Designing a minibinder against a HicB family protein

The target is a HicB family toxin-antitoxin system protein from Microbacteriaceae, possibly a single domain of it.

Target sequence: MMTFDVVATREGKWWMVTIPALDGLTQARRLSEAGVMAREFIASTLEISVDEVGVHVEVDAVGEVHGIVKTLDAIRAERLRAEALERDATNAASDLAKRLVQQNVPLRDIGTVLGVSHQRAHQLVSR

Starting binder: MEIKVESIKRRGKKYIRVTVRDPETGKVLRILLLKSDAGENSRLLRDYTGNPEVVEEVRRFLRR

Folding the sequences together gives this model.
Amino acid sequence: MMTFDVVATREGKWWMVTIPALDGLTQARRLSEAGVMAREFIASTLEISVDEVGVHVEVDAVGEVHGIVKTLDAIRAERLRAEALERDATNAASDLAKRLVQQNVPLRDIGTVLGVSHQRAHQLVSR
Amino acid sequence: MEIKVESIKRRGKKYIRVTVRDPETGKVLRILLLKSDAGENSRLLRDYTGNPEVVEEVRRFLRR
């Protein structure tokens, strides 16, 4: 599968879709249709099946709003970091729970120590 | 400015393909429009290509 970067820009009631690699232009009424239109452009231009064509649609500017791609990338990076920190905290809690089991602490009391429910303590010990 | 307009049918949909070539630079701009949308976009095509003749060629083609 060949994948192309395409850029959507809002122009009046249309999304103008540029395909820089092919000096191409197409358009869509709805942003959700921009990918389909770009794939049709690419497939017909290169004389290949549309099924062989992938696209990555960027929306970089809408009116006075600029830098949308950069901002979305930053948001995505922050979300990934938060997920990693949550996993680290869960792993540390599991390690502590398992060490408490080795000291013969009842599961109910492990939950109290960790500040979690009995059910959650059970899950952490079983990881 | 050299302008070519042609019909394309793909997967049950009808398209107009417009090719605009600048003979002085050799630069080519390629445009694909759904046939149903092509007539409504004449002003935008003029603005995007910088060439009102593109609009007229598309209109002539659609009248066929």

All structures and effects here are computer predictions, and none has been confirmed by experiment.

Step 1. Problem: Does I31V+G39L+N41L+S42P strengthen the starting binder's predicted hold? Binder I31 touches target L25, and binder N41 meets target W14 and hydrogen-bonds to target Q27; the other sites make no lasting contact. Solution: No, predicted binding stays roughly level, so the start remains the incumbent, the best design so far. Binder V31 still reaches target L25. Binder L41 loses its contacts, but binder E40 now touches target W14, perhaps compensating.

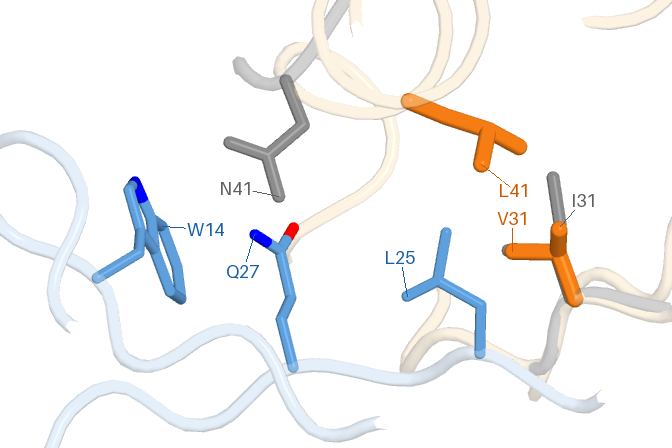
N41L and I31V near target W14, L25 and Q27, with old side chains gray, new ones orange and target residues blue. Throughout, dashed lines are the polar contacts of just the one model drawn; the discussion ignores those that don't recur across predictions.

Step 2. Problem: Which is predicted to bind more tightly, R11M+R17K+L32F+D37A or the incumbent? Binder R11 forms a salt bridge with target E40, binder R17 hydrogen-bonds to target S44's backbone, binder L32 lies against target E40 and F41, and binder D37 touches target W14. Solution: The incumbent, by a wide predicted margin. The variant cannot be placed reliably. Lost charge pairing or crowding by phenylalanine could be responsible.

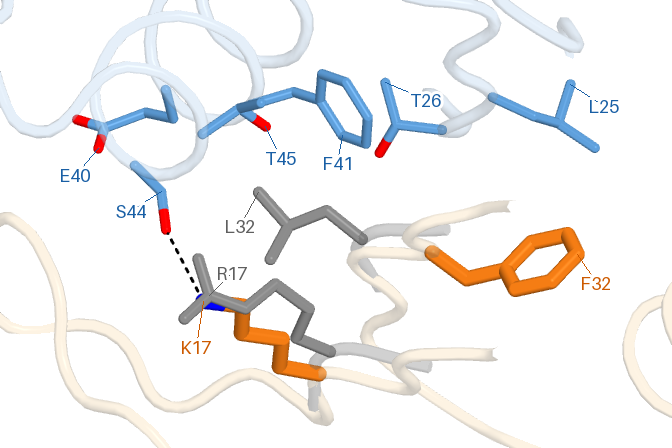
L32F and R17K near target E40, F41 and S44.

Step 3. Problem: Is the effect of R10H+R11H+D37T+L44F on predicted affinity positive, negative or null? Both binder arginines pair with target E40, binder D37 touches target W14, and binder L44 touches target W14 and M16. Solution: Strongly negative in the prediction, so the incumbent stays. No dependable complex emerges. Histidine, shorter and mostly uncharged, is probably a poor substitute for arginine beside the target's glutamate.

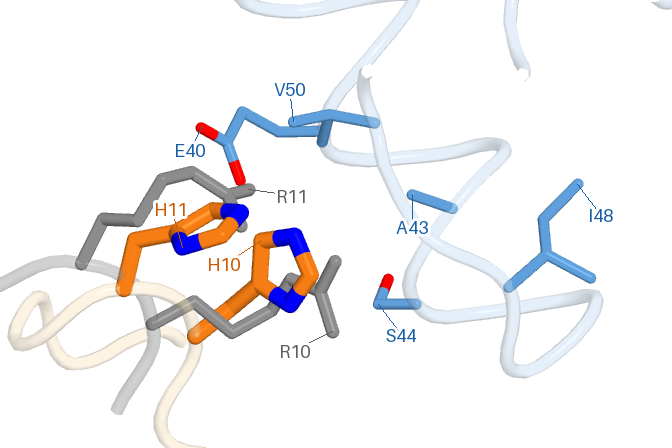
R10H and R11H near target E40, S44 and V50.

Step 4. Problem: Does K14R+L44V tighten modelled binding? Binder K14 has no stable target partner, while binder L44 rests against target W14 and M16. Solution: Yes, predicted binding strengthens, and this becomes the incumbent. Binder V44 touches target E11 and M16, R14 stays out of contact, and binder Y15 leaves target M37. Valine may seat the helix differently, but neither edit can be credited alone.

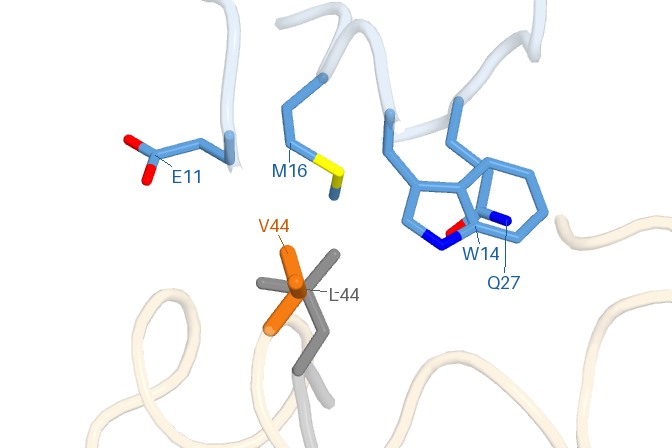
L44V near target E11, W14 and M16.

Step 5. Problem: Compare I31V+G39V with the incumbent: which is expected to bind more tightly? Binder I31 touches target L25, and binder G39, in the helix, has no lasting contact. Solution: The incumbent is predicted to bind far better and stays. The variant's placement is uncertain. Step 1 tolerates I31V alongside G39L, so suspicion falls on binder V39, whose branching near the backbone may strain the helix.

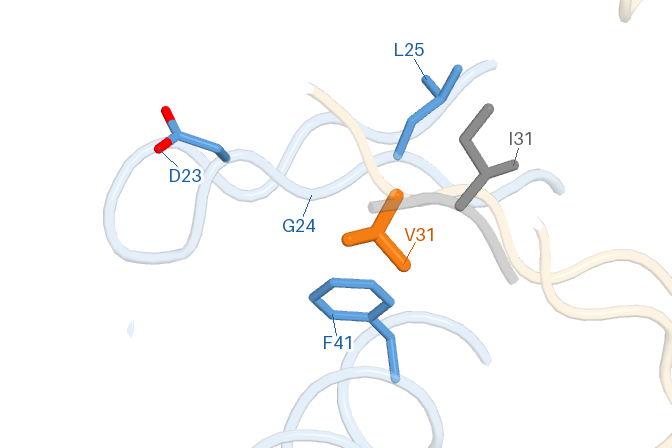
I31V, overlaid on the earlier design's pose, near target L25 and F41.

Step 6. Problem: Is the computed effect of K13V+R64Q positive, negative or null? Neither binder K13 nor the binder's terminal R64 keeps steady contact with the target. Solution: Negative, with a large predicted loss, and the edits are dropped. No trustworthy binding arrangement is found. Both edits remove positive charge, but the contacts do not explain the result.

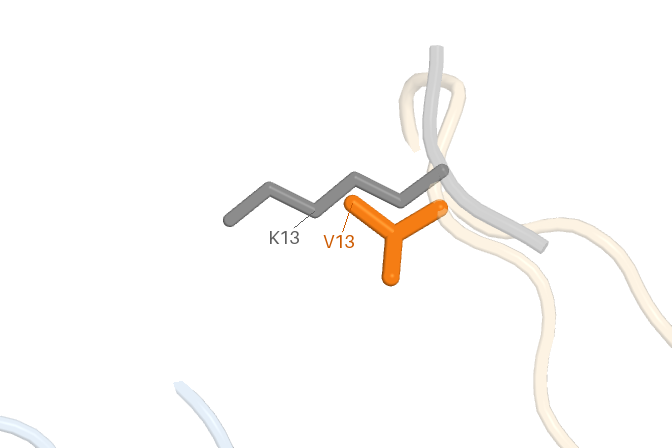
K13V, overlaid on the earlier design's pose, with no target residue close enough to draw.

Step 7. Problem: Does K9E+L33M+S42P+D47R strengthen the binder's predicted hold? Of these binder residues, only L33 touches the target consistently, at Q27. Solution: Yes, binding is predicted to improve, and all these edits enter the incumbent. Binder M33 keeps the contact with target Q27, and binder R47 forms a salt bridge with target E11. Swapping an acid for a base near that glutamate is the likeliest reason, though it is not tested separately.

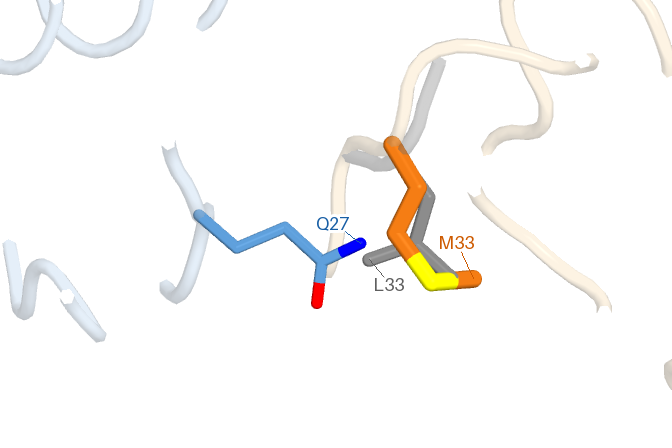
L33M beside target Q27.

Step 8. Problem: Which is predicted to hold the target better, R10L+L32H+D37L+N41A or the incumbent? Binder R10 pairs with target E40, and binder L32 hydrogen-bonds through its backbone to target L25 and T26. Binder D37 pairs with target R29, and binder N41 hydrogen-bonds to target W14 and Q27. Solution: The incumbent, with much stronger predicted binding. Binder L10 and L37 lose the salt bridges, H32 loses target T26 and E40, and A41 loses contact. Together these losses probably outweigh binder L34's new contacts with target W14 and Q27.

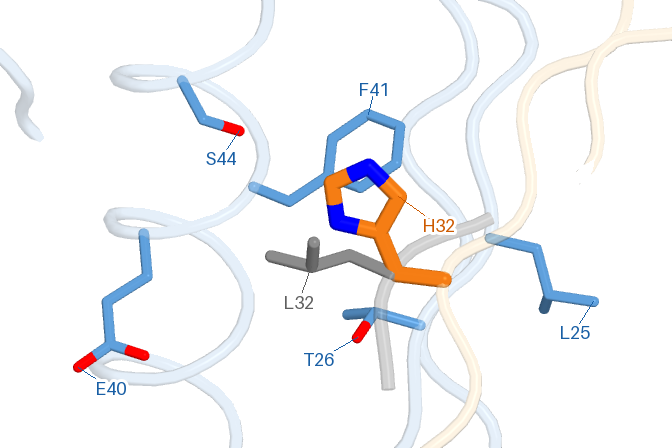
L32H near target L25, T26, E40 and F41.

Step 9. Problem: Is the predicted effect of R10I+M33E positive, negative or null? Binder R10 pairs with target E40 and touches target A43 and S44; binder M33 touches target Q27. Solution: Sharply negative as modelled, so the incumbent stands. The variant finds no reliable position. Isoleucine cannot form the salt bridge, and an added glutamate may suit this acidic surface poorly.

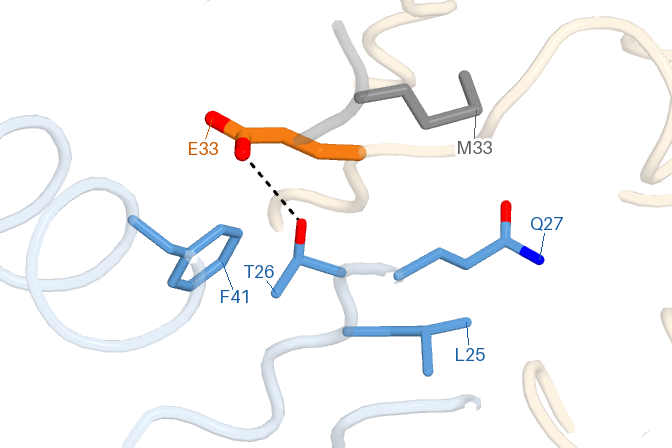
M33E near target T26 and Q27.

Step 10. Problem: Does R30E+I31H tighten computed binding? Binder R30 hydrogen-bonds to the backbone of target L22, D23 and L25 and touches target F41; binder I31 touches target L25. Solution: No, predicted binding gets much weaker, and the edits are discarded. The backbone pairing survives, and binder E30 and H31 gain hydrogen bonds to target T45 and Q27, respectively. However, the bond to target L22 disappears, as does binder D37's salt bridge, and the new acid may repel target D23.

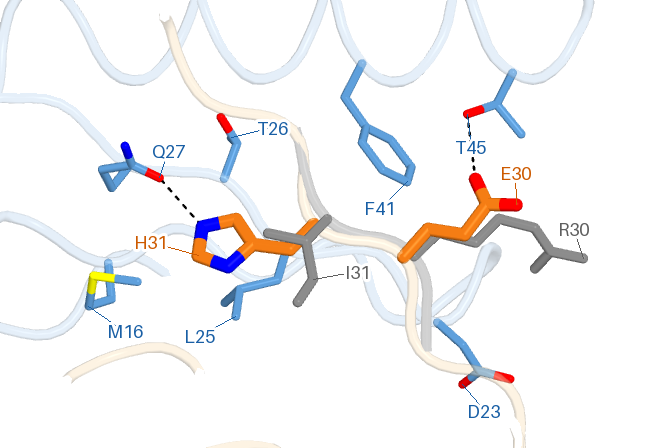
R30E and I31H near target D23, L25, Q27 and T45.

Step 11. Problem: Compare R10P+R11K+I31M+L32E with the incumbent: which is predicted to bind more tightly? Both binder arginines pair with target E40, binder I31 touches target L25, and binder L32 lies against target E40 and F41. Solution: The incumbent keeps its place by a large computed margin. Binder P10 loses contact and K11 hydrogen-bonds to target S44 instead, so neither pairs with target E40. Binder M31 still touches target L25. Binder E32 puts a charge against target F41, which is probably costly.

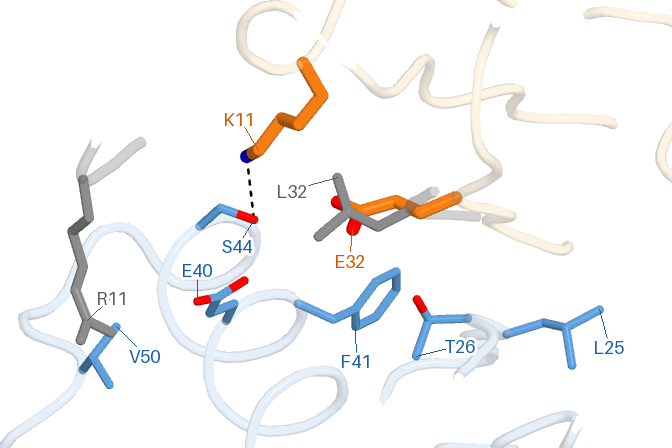
L32E and R11K near target E40, F41 and S44.

Step 12. Problem: Is the modelled effect of I31W+V44L positive, negative or null? Binder I31 touches target L25, and binder V44 touches target E11 and M16. Solution: Essentially null in the prediction, leaving the incumbent unchanged. Binder W31 adds target M16 and a hydrogen bond to target Q27, and binder L44 adds target W14, while binder D37's salt bridge goes. This patch seems to accept bulk without rewarding it.

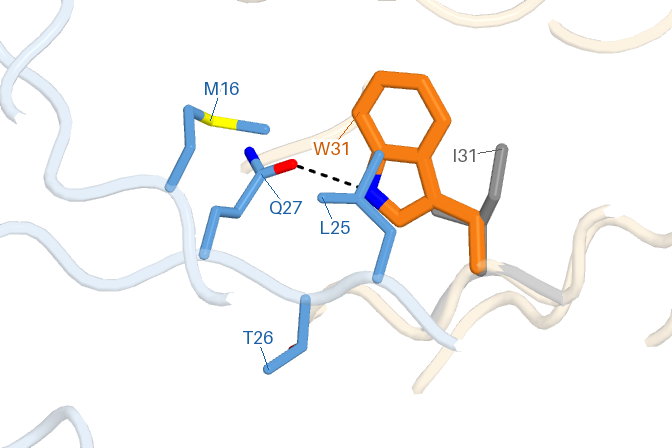
I31W near target M16, L25 and Q27.

Step 13. Problem: Is Y15D+L32F expected to strengthen the binder's hold? Binder Y15 touches target M37, and binder L32 sits against target E40 and F41. Solution: No, predicted binding falls steeply, and the incumbent stays. The modelled complex is unreliable. As in step 2, phenylalanine may crowd leucine's site, though aspartate also makes a poor neighbor for the target's methionine.

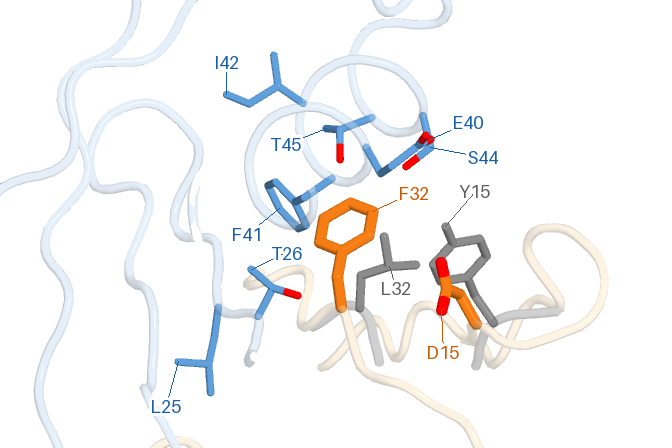
L32F and Y15D, overlaid on the earlier design's pose, near target E40 and F41.

Step 14. Problem: Which has the tighter predicted binding, R17K+L32Y+R47Q+Y48Q or the incumbent? Binder R17 grazes target S44, binder L32 meets target E40 and F41, binder R47 pairs with target E11, and binder Y48 covers target E11, M16, T18 and L25. Solution: The incumbent, by a large computed margin. The variant has no convincing placement. Glutamines give up a charge and an aromatic surface, and another ring at binder position 32 may fit badly.

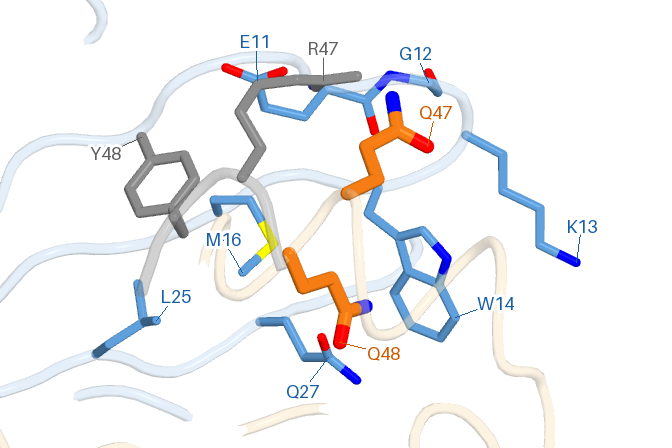
Y48Q and R47Q, overlaid on the earlier design's pose, near target E11, M16 and L25.

Step 15. Problem: Is the predicted effect of I3V+K13V positive, negative or null? Neither binder residue has a steady target partner. Solution: About null as computed, so the incumbent is retained. Both valines stay out of contact, while binder Y15 picks up target E40. K13V is tolerated here, suggesting that step 6 reflects R64Q or the different background.

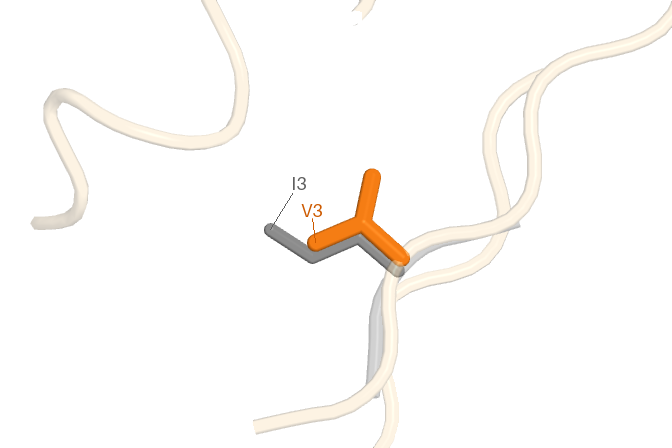
I3V, with no target residue near enough to draw.

Step 16. Problem: Does I31V+N41L tighten modelled binding? Binder I31 touches target L25, and binder N41 hydrogen-bonds to target W14 and Q27. Solution: Yes, predicted binding strengthens, making this the incumbent. Binder V31 keeps target L25 and L41 loses contact. Elsewhere, binder R30 gains a salt bridge and V28 a contact with target D23, while binder R10 hydrogen-bonds to target I48's backbone. Some contacts from the binder's helix lapse, so the gain may reflect a slight reseating. The same edits bring no net gain in step 1, so context appears to matter.

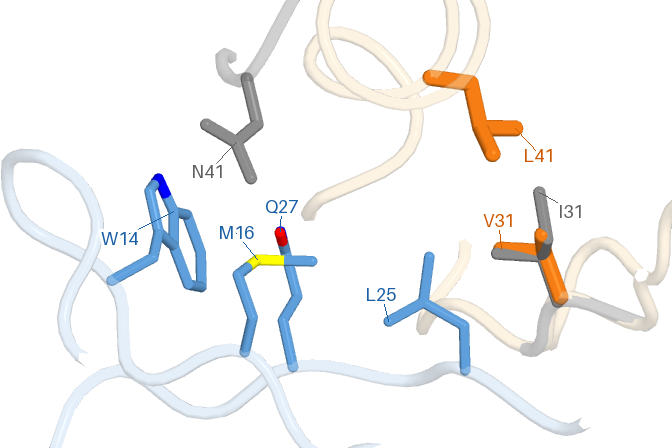
I31V and N41L near target W14, L25 and Q27.

The best design overall combines steps 4, 7 and 16. It has a confidently modelled interface and is predicted to bind far better than the start.

Final binder: MEIKVESIERRGKRYIRVTVRDPETGKVLRVLMLKSDAGELPRVLRRYTGNPEVVEEVRRFLRR

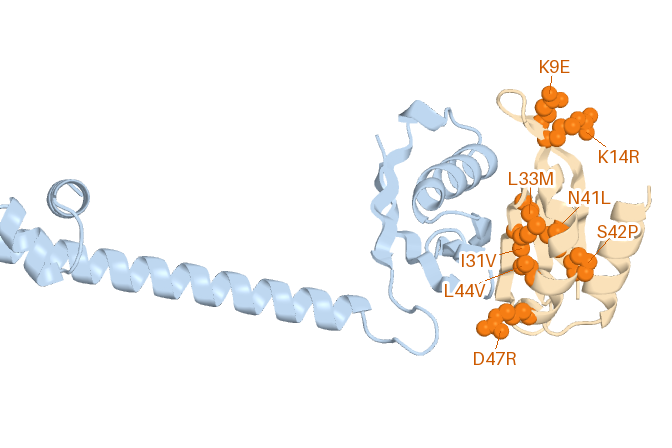
The final complex, target pale blue and binder pale orange, with side chains that differ from the start as orange spheres.

What does this target want? The predictions favor a binder strand, around positions 30 to 32, pairing backbone to backbone with target D23 and L25. They favor arginines facing the target's acids: binder 10 and 11 at E40, binder 30 at D23 and binder 47 at E11. Nonpolar contact comes from binder L32 on target F41, a residue such as valine at binder 31 on target L25, binder L34 on target M37, binder V44 on target M16 and binder Y48 on target L25.

The predictions disfavor removing those arginines, putting acids at binder 30 or 33, and replacing binder L32 with an aromatic or charged residue, although each such edit is tested only alongside others. Extra bulk at binder 31 and 44 brings no predicted gain, and the hydrogen bonds of binder N41 appear dispensable.